# Designing a minibinder for a bacterial peptidase A2 domain

An exposed β-strand poses two chemical problems for a binder: its backbone needs precisely aligned hydrogen-bond partners, and its side chains need a complementary cover. In this target, a bacterial peptidase A2 domain-containing protein, the N-terminal strand mixed aliphatic residues with histidines, so that cover had to suit both nonpolar and polar groups.

Target sequence: MPILHVHYDGEGKTPEGKIVKIPPGITLTQHGPVVQVIIGLSQTFSDQLLQQGNALPTPVSGNALIDTGASATCIDDEVAQRIGLPAIDVVSIASASHAVTQQNVYPVQMEIVGSPIRVNVPRAIGANLQVQGIIALIGRDYLQHCTLHYNGIAGSITLSI

Starting binder sequence: MRVYFYDLDNIDDAYKLAMELLDEVEEYGDEGAADQALKLLKDGDMTPEQKRRVRRRLRRLLA

Folding the sequences together gives this model.
Amino acid sequence: MPILHVHYDGEGKTPEGKIVKIPPGITLTQHGPVVQVIIGLSQTFSDQLLQQGNALPTPVSGNALIDTGASATCIDDEVAQRIGLPAIDVVSIASASHAVTQQNVYPVQMEIVGSPIRVNVPRAIGANLQVQGIIALIGRDYLQHCTLHYNGIAGSITLSI
Amino acid sequence: MRVYFYDLDNIDDAYKLAMELLDEVEEYGDEGAADQALKLLKDGDMTPEQKRRVRRRLRRLLA
Repeated sequence: MPILHVHYDGEGKTPEGKIVKIPPGITLTQHGPVVQVIIGLSQTFSDQLLQQGNALPTPVSGNALIDTGASATCIDDEVAQRIGLPAIDVVSIASASHAVTQQNVYPVQMEIVGSPIRVNVPRAIGANLQVQGIIALIGRDYLQHCTLHYNGIAGSITLSI
Repeated sequence: MRVYFYDLDNIDDAYKLAMELLDEVEEYGDEGAADQALKLLKDGDMTPEQKRRVRRRLRRLLA
């Protein structure tokens, strides 16, 4: 059973230049349970390209948020376009406070940095995530297969897959 | 952030994770991490010596 355990520590500087530790609970609260990921083409599409003698697209790295509030795993549209991911579908997405929008669907694989964990998302939903400083959301479509422990006291998470 | 990976099918990984969780209890007093360590002690694949070490440390931290 694969287990990812993450501590959210950090450092800051005072105006006098002194280095101080940021409490992990503050870091986790401010940024949420992010993990560094490398995003590329899904395994199925990658296998097809390799069988055709084609090069794989260059992956992009950044932060993904583990998000119990997201029903579906998402990728930032600009990141998907930068990788060169094919838009394999368009779906209608409604929110409680907004009109229905049309969103691209991309075949995605995410590697969680510091682990051998690969999140294969054949139908990741395109979204605008740039303002949040993240490139993806890992949603309940993935998390339904996991146990997630969120420790706001210690500023850590444990993800059992 | 510091990222740790364990696989409970690997020898010693249940013990290593339990000890990391007990380090967390020692530093932050987190009862949730102590409960996670107790679950690993019950259900995890540990040697009798590893179980004794986890139990001993857990008793000391919760005393």

The 63-residue binder paired its first strand with that target strand and laid two helices alongside. All structures and binding outcomes were computed, not measured. Each variant was compared with the parent sequence, the best design up to that point. All mutations were in the binder, and residues belong to the binder unless assigned to the target.

## The paired strand and flanking helices

The first variant combined F to I at position 5, Y to F at 28 and Q to F at 36. F5 had packed against target P2 and S115–I117, Y28 against target P24 and A154, and Q36 had hydrogen-bonded to target H149 and T158. The calculation strongly disfavored it and gave no reliable complex. Losing both a packing ring and a hydrogen-bonding amide may have been responsible.

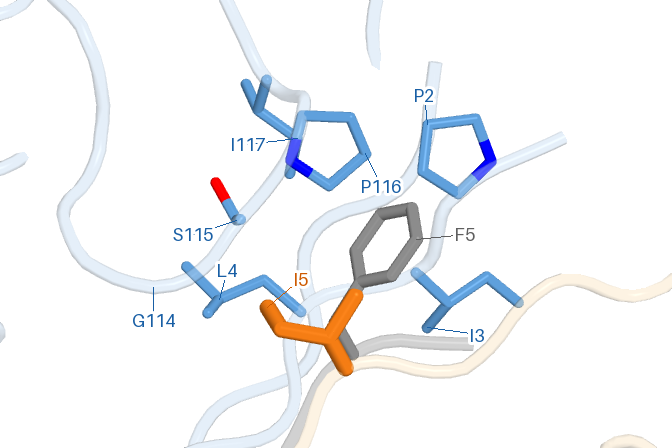
F to I at position 5 near target P2 and S115–I117, with the old side chain gray, the new one orange and target residues blue. Each close-up shows one of several predicted models, with close polar atoms joined by dashes; the text goes by what most predictions agree on, which may be fewer bonds.

Next came K to E at position 16, E to R at 20 and D to S at 30. K16 had no steady target contact, while E20 and D30 had hydrogen-bonded to target H7 and N151, respectively. The modelled interface improved, and this became the parent sequence. S30 kept its bond without a charge, R20 grazed target H5, and target H7 exchanged several partners for new contacts with R2 and Y28. No single cause stood out.

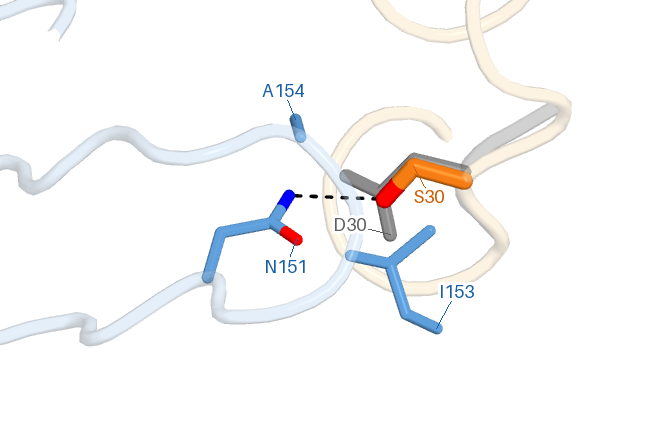
D to S at position 30 beside target N151, I153 and A154.

Another variant changed M to L at position 1, R to Y at 2, Y to Q at 4 and R to Y at 20. M1 had packed on target V6, Y8, V34 and V35, R2 had formed a salt bridge with target D9, and Y4 and R20 had touched target H5. It was expected to be a much weaker binder. No dependable pose emerged, perhaps because three strand-pairing or adjacent residues changed together.

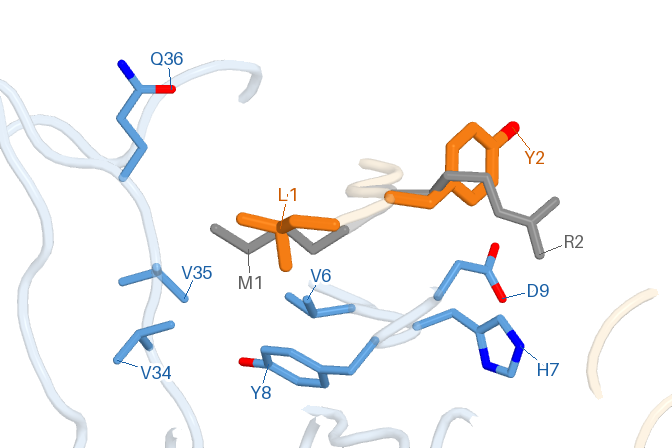
M to L at position 1 and R to Y at 2 near target V6–D9 and V34–Q36.

Y to F at position 4 was then joined by L to I at 8 and A to S at 33. Y4 had rested on target H5, L8 on target M1 and I3, and A33 had brushed target N151. The calculation rated this about level with the parent sequence, which was retained. F4 and I8 reproduced the old contacts, and S33 added a hydrogen bond to target N151 without evident gain.

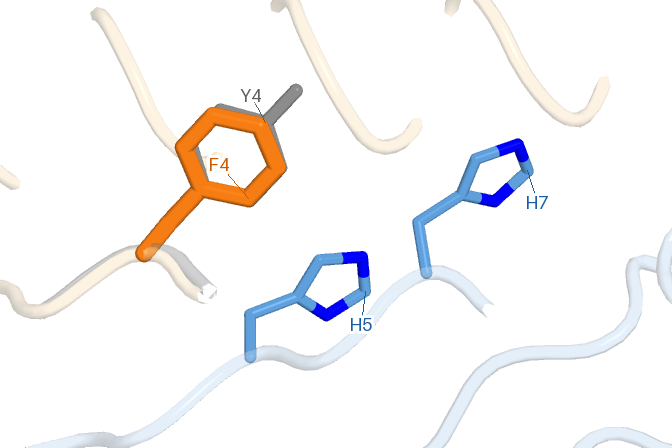
Y to F at position 4 beside target H5 and H7.

The following variant carried R to Y at position 2, Y to W at 4 and Y to E at 28. R2 had bonded to target H7 and D9, Y4 had covered target H5, and Y28 had packed on target H7, P24 and A154. The modelled interface deteriorated sharply. Although W4 reached both histidines, the salt bridge vanished and E28 lay near the like-charged target D9, suggesting an electrostatic penalty.

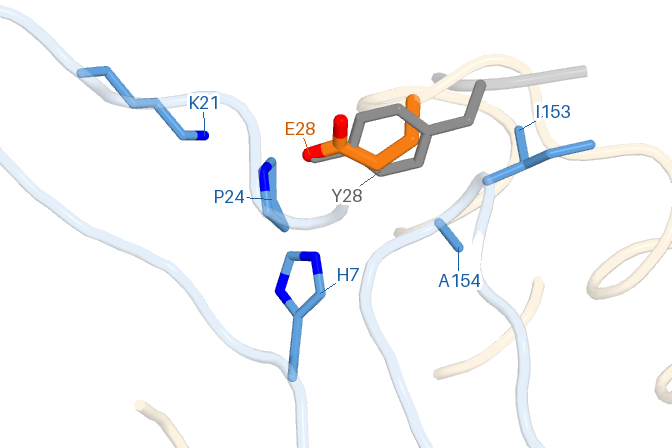
Y to E at position 28 near target H7, P24 and A154.

V to T at position 3, Y to F at 4 and L to T at 8 altered residues that had packed on target L4, V6 and G114, on target H5, and on target M1 and I3, respectively. This variant was heavily disfavored by the calculation. T3 kept only target V6, while T8 traded its packing for a hydrogen bond to the target M1 backbone. Reduced nonpolar contact was a plausible cause.

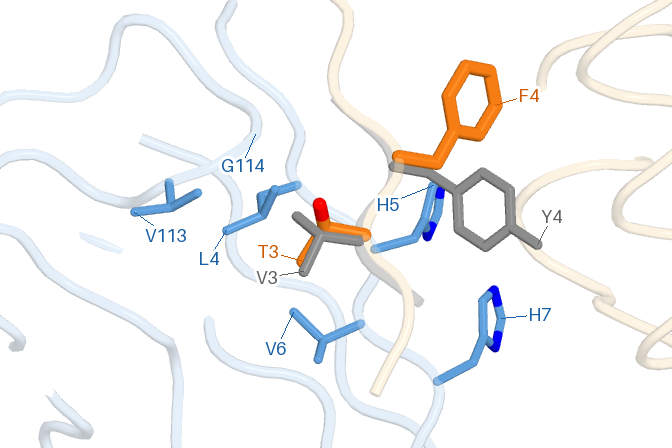
V to T at position 3 and Y to F at 4 along target L4–H7.

## The surface around target I3, H5 and H7

Y to F at position 4 and A to S at 33 returned alongside L to F at 17. Y4 had touched target H5, A33 had skimmed target N151, and L17 had packed on target I3 and H5. The result was expected to be a stronger binder and became the parent sequence. F17 extended to target T158, S33 bonded to target N151, and Y6 gained packing on target I3. Because the other two mutations had appeared in a neutral variant, the larger ring at 17 was the likeliest contributor.

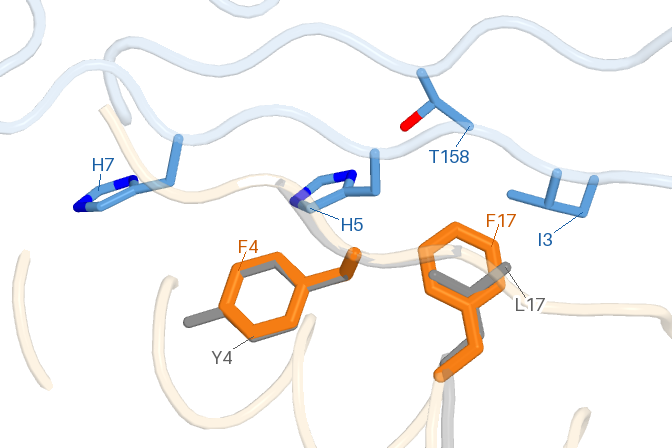
Y to F at position 4 and L to F at 17 near target I3, H5 and T158.

The next mutations were L to V at position 8, E to T at 24 and Y to W at 28. L8 had covered target M1 and I3, E24 had hydrogen-bonded to target H5 and S156, and Y28 to target H7. The calculation disfavored them by a wide margin and found no credible pose. Threonine may have been too short to replace E24, and tryptophan too bulky at 28.

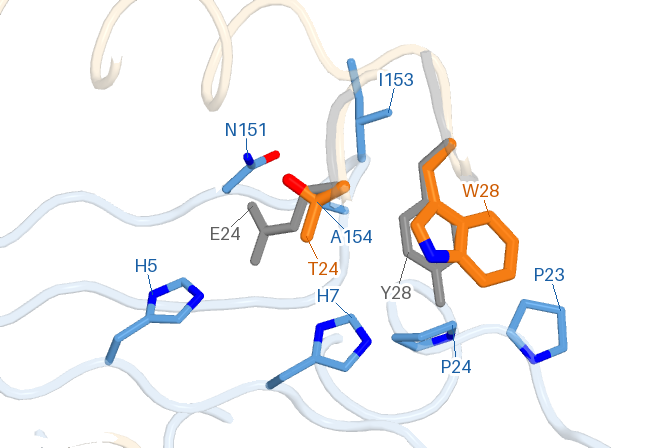
E to T at position 24 and Y to W at 28 near target H5, H7 and P24.

F to Y at position 4, F to A at 17 and Y to H at 28 replaced rings that had contacted target H5, target I3, H5 and T158, and target H7, P24 and A154, respectively. Weaker binding was predicted. Y4 preserved its contacts, but A17 had no steady partner and H28 lost target H7, so thinner coverage of the target strand probably mattered.

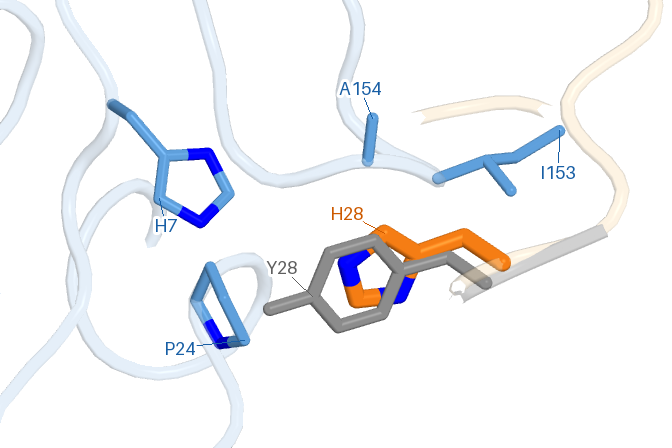
Y to H at position 28 near target H7, P24 and A154.

## The helical contacts near target P24 and N151

One variant combined Y to N at position 28, S to D at 30 and G to V at 32. Y28 had spanned target H7, P24 and A154, S30 had bonded to target N151, and G32 had grazed target H149 and N151. The modelled interface deteriorated. D30 and V32 gained packing on target I153 and N151, respectively, but N28 made only glancing contacts and Q36 lost its bond to target H149. Those losses apparently outweighed the gains.

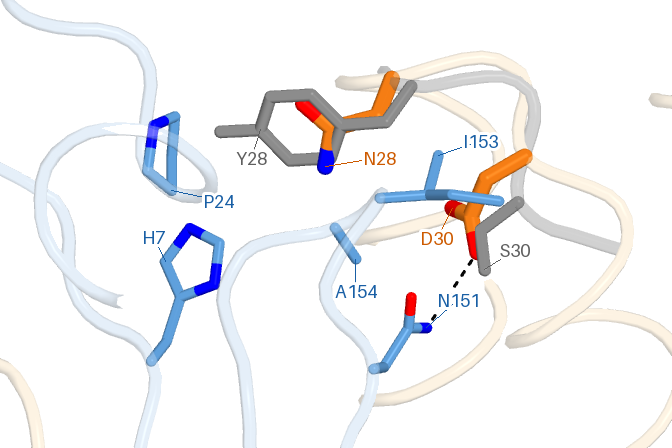
Y to N at position 28 and S to D at 30 near target P24, N151 and I153.

L to E at position 8, R to A at 20 and Y to F at 28 followed. L8 had packed on target M1 and I3, R20 had brushed target H5 and H7, and Y28 had bonded to target H7. The calculation disfavored this combination. E8 lost target I3, A20 had no steady contact, and F28 lost target H7. A charge on the nonpolar patch and the missing hydroxyl could each have contributed.

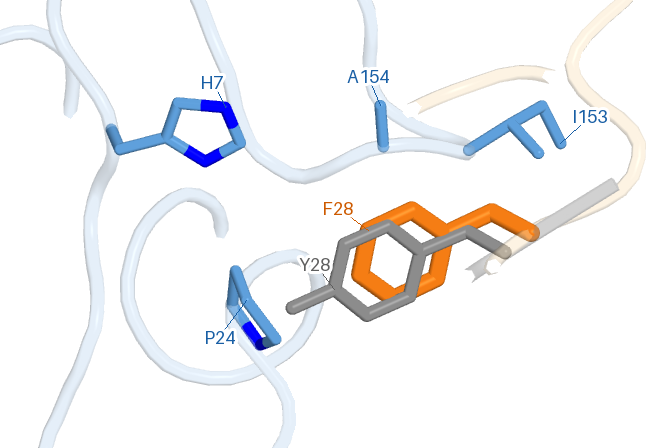
Y to F at position 28 beside target H7, P24 and A154.

## Along the target's N-terminal strand

V to T at position 3 and L to I at 8 were combined with I to A at 11 and V to A at 25. V3 had packed on target V6 and G114 and L8 on target M1 and I3, while I11 and V25 had no steady target contacts. The calculation favored this variant, making it the parent sequence. I8 kept its packing, T3 touched the target only lightly, and E24 shifted its packing from target A154 to H7. These contacts did not explain the gain.

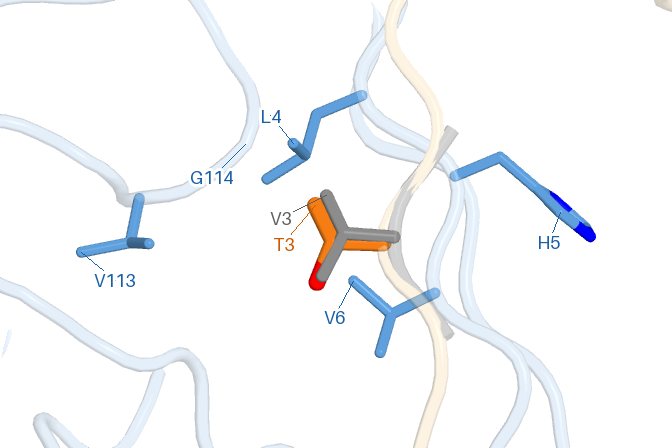
V to T at position 3 near target L4–V6, V113 and G114.

The subsequent variant carried F to Y at position 4, I to T at 8 and F to L at 17. F4 had rested on target H5, I8 on target M1 and I3, and F17 on target I3, H5 and T158. It was expected to bind more weakly. Y4 kept its contacts, but T8 stopped packing on target M1 and L17 no longer reached target T158, consistent with a preference for larger nonpolar groups at 8 and 17.

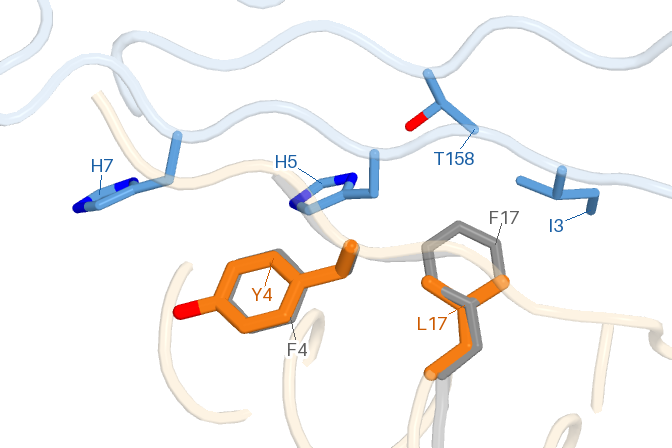
F to Y at position 4 and F to L at 17 near target I3, H5 and T158.

R to L at position 2, F to L at 4, Y to D at 6 and L to R at 21 came next. R2 had paired with target D9, F4 and L21 had touched target H5, and Y6 had packed on target I3. The calculation strongly disfavored the variant and could not place it reliably. Removing the salt bridge and two rings probably undermined the strand pairing.

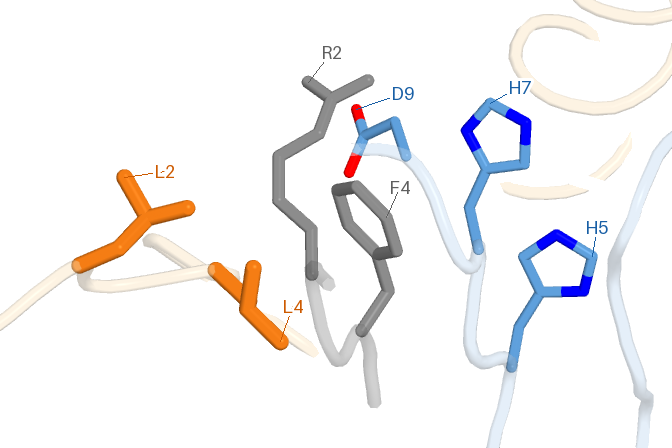
R to L at position 2 and F to L at 4, laid onto the parent's pose beside target H5, H7 and D9.

Another set comprised F to L at position 5, F to R at 17, G to E at 29 and G to D at 32. F5 had covered target P2 and S115–I117, and F17 target I3, H5 and T158; the glycines had grazed target I153, H149 and N151. Far weaker binding was predicted, with no trustworthy pose. Lost aromatic packing or crowding at the glycine sites could have been the cause.

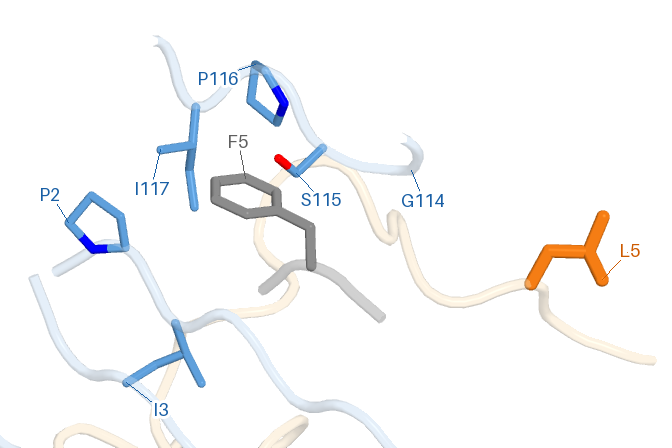
F to L at position 5, laid onto the parent's pose near target P2 and S115–I117.

Y to E at position 6, D to H at 7 and L to F at 21 were tested together. Y6 had packed on target I3, D7 had bonded to the target M1 backbone, and L21 had skimmed target H5. The calculation was strongly against this variant, whose placement remained uncertain. Glutamate was presumably a poor partner for the target isoleucine.

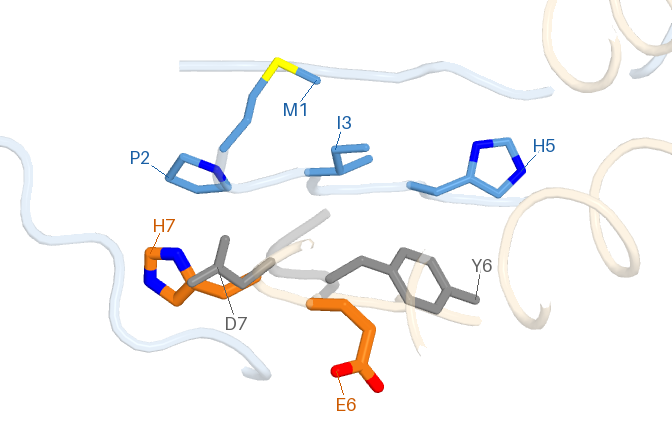
Y to E at position 6 and D to H at 7 beside target M1–I3 and H5.

## The ends of the strand pair

M to L at position 1 accompanied D to Q at 7 and Y to L at 28. M1 had packed on target V6, Y8, V35 and Q36, D7 had bonded to the target M1 backbone, and Y28 had covered target H7, P24 and A154. The modelled interface deteriorated markedly. L28 kept those partners, but L1 retained only target V6 and Y8. Q7 packed on target P2, and both it and binder D9 lacked the former bonds to target M1. Both ends of the pairing seemed to have loosened.

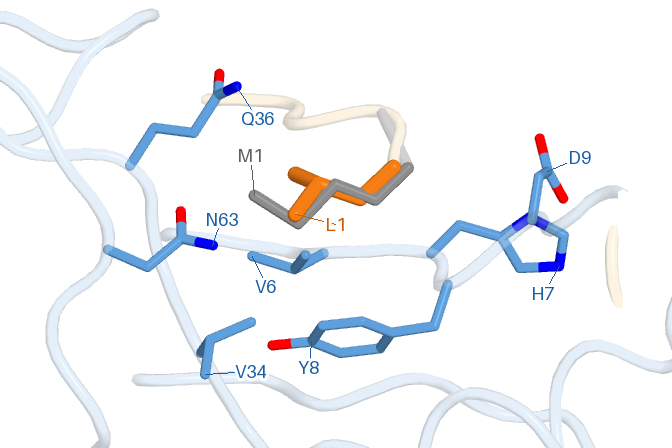
M to L at position 1 near target V6, Y8, V34 and Q36.

A further variant changed R to N at position 2, F to H at 4, D to Y at 7 and E to F at 24. R2 had engaged target D9, F4 target H5, D7 target M1, and E24 target H5 and S156. It was expected to be a far weaker binder, and no convincing complex formed. The removal of three charged bonding partners was a likely reason.

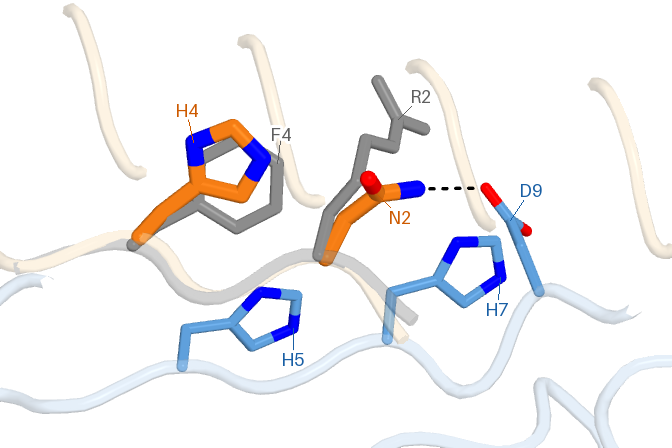
R to N at position 2 and F to H at 4 beside target H5, H7 and D9.

R to Y at position 2 was also combined with Y to I at 6 and Y to L at 28. R2 had formed the salt bridge to target D9, Y6 had packed on target I3, and Y28 on target H7, P24 and A154. The calculation strongly disfavored the result. I6 preserved its contacts, but the salt bridge and the backbone bond from binder M1 to target D9 disappeared, and L28 lost target H7. Weaker anchoring at this end probably contributed.

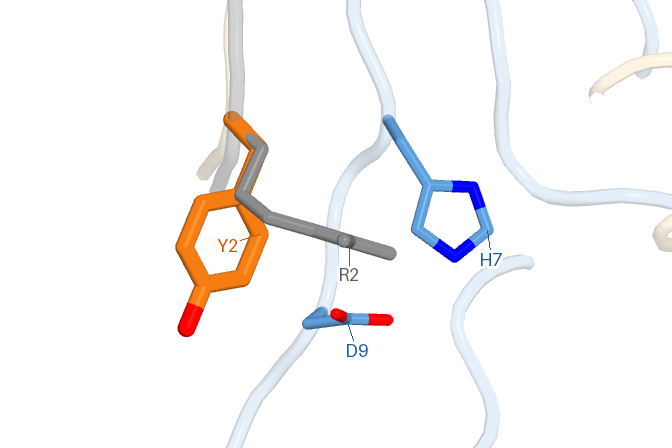
R to Y at position 2 beside target H7 and D9.

## What the target favored

The best design came from the twelfth variant. It carried T3, F4, I8, A11, E16, F17, R20, A25, S30 and S33, and was expected to be a much stronger binder than the start, with a confidently modelled interface.

Final binder sequence: MRTFFYDIDNADDAYEFAMRLLDEAEEYGSEGSADQALKLLKDGDMTPEQKRRVRRRLRRLLA

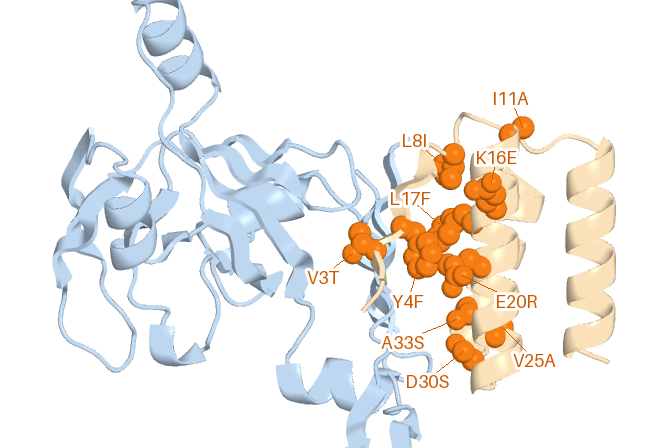
The final complex, with the target pale blue, the binder pale orange and side chains that differ from the start as orange spheres.

Because mutations always came in groups, individual preferences remained inferences. The predictions favored a strand whose residues 2, 4, 6 and 8 paired with the backbone of target H7, H5, I3 and M1. One end was held by the long, flexible M1 and by R2 opposite target D9, and the other by D7 and D9 bonding to target M1. Between them, the calculation favored aromatic rings at 4, 5 and 6, with leucine or isoleucine at 8.

On the helices, the predictions favored F17 across target I3, H5 and T158, and Y28 across target H7, P24 and A154. Polar partners completed the site: E24 for target H5 and S156, serines at 30 and 33 for target N151, and Q36 for target H149 and T158. Every variant that replaced R2 or Y28, put a polar residue at 8, or removed the ring at 5, 6 or 17 was disfavored, making these the changes the predictions most clearly advised against.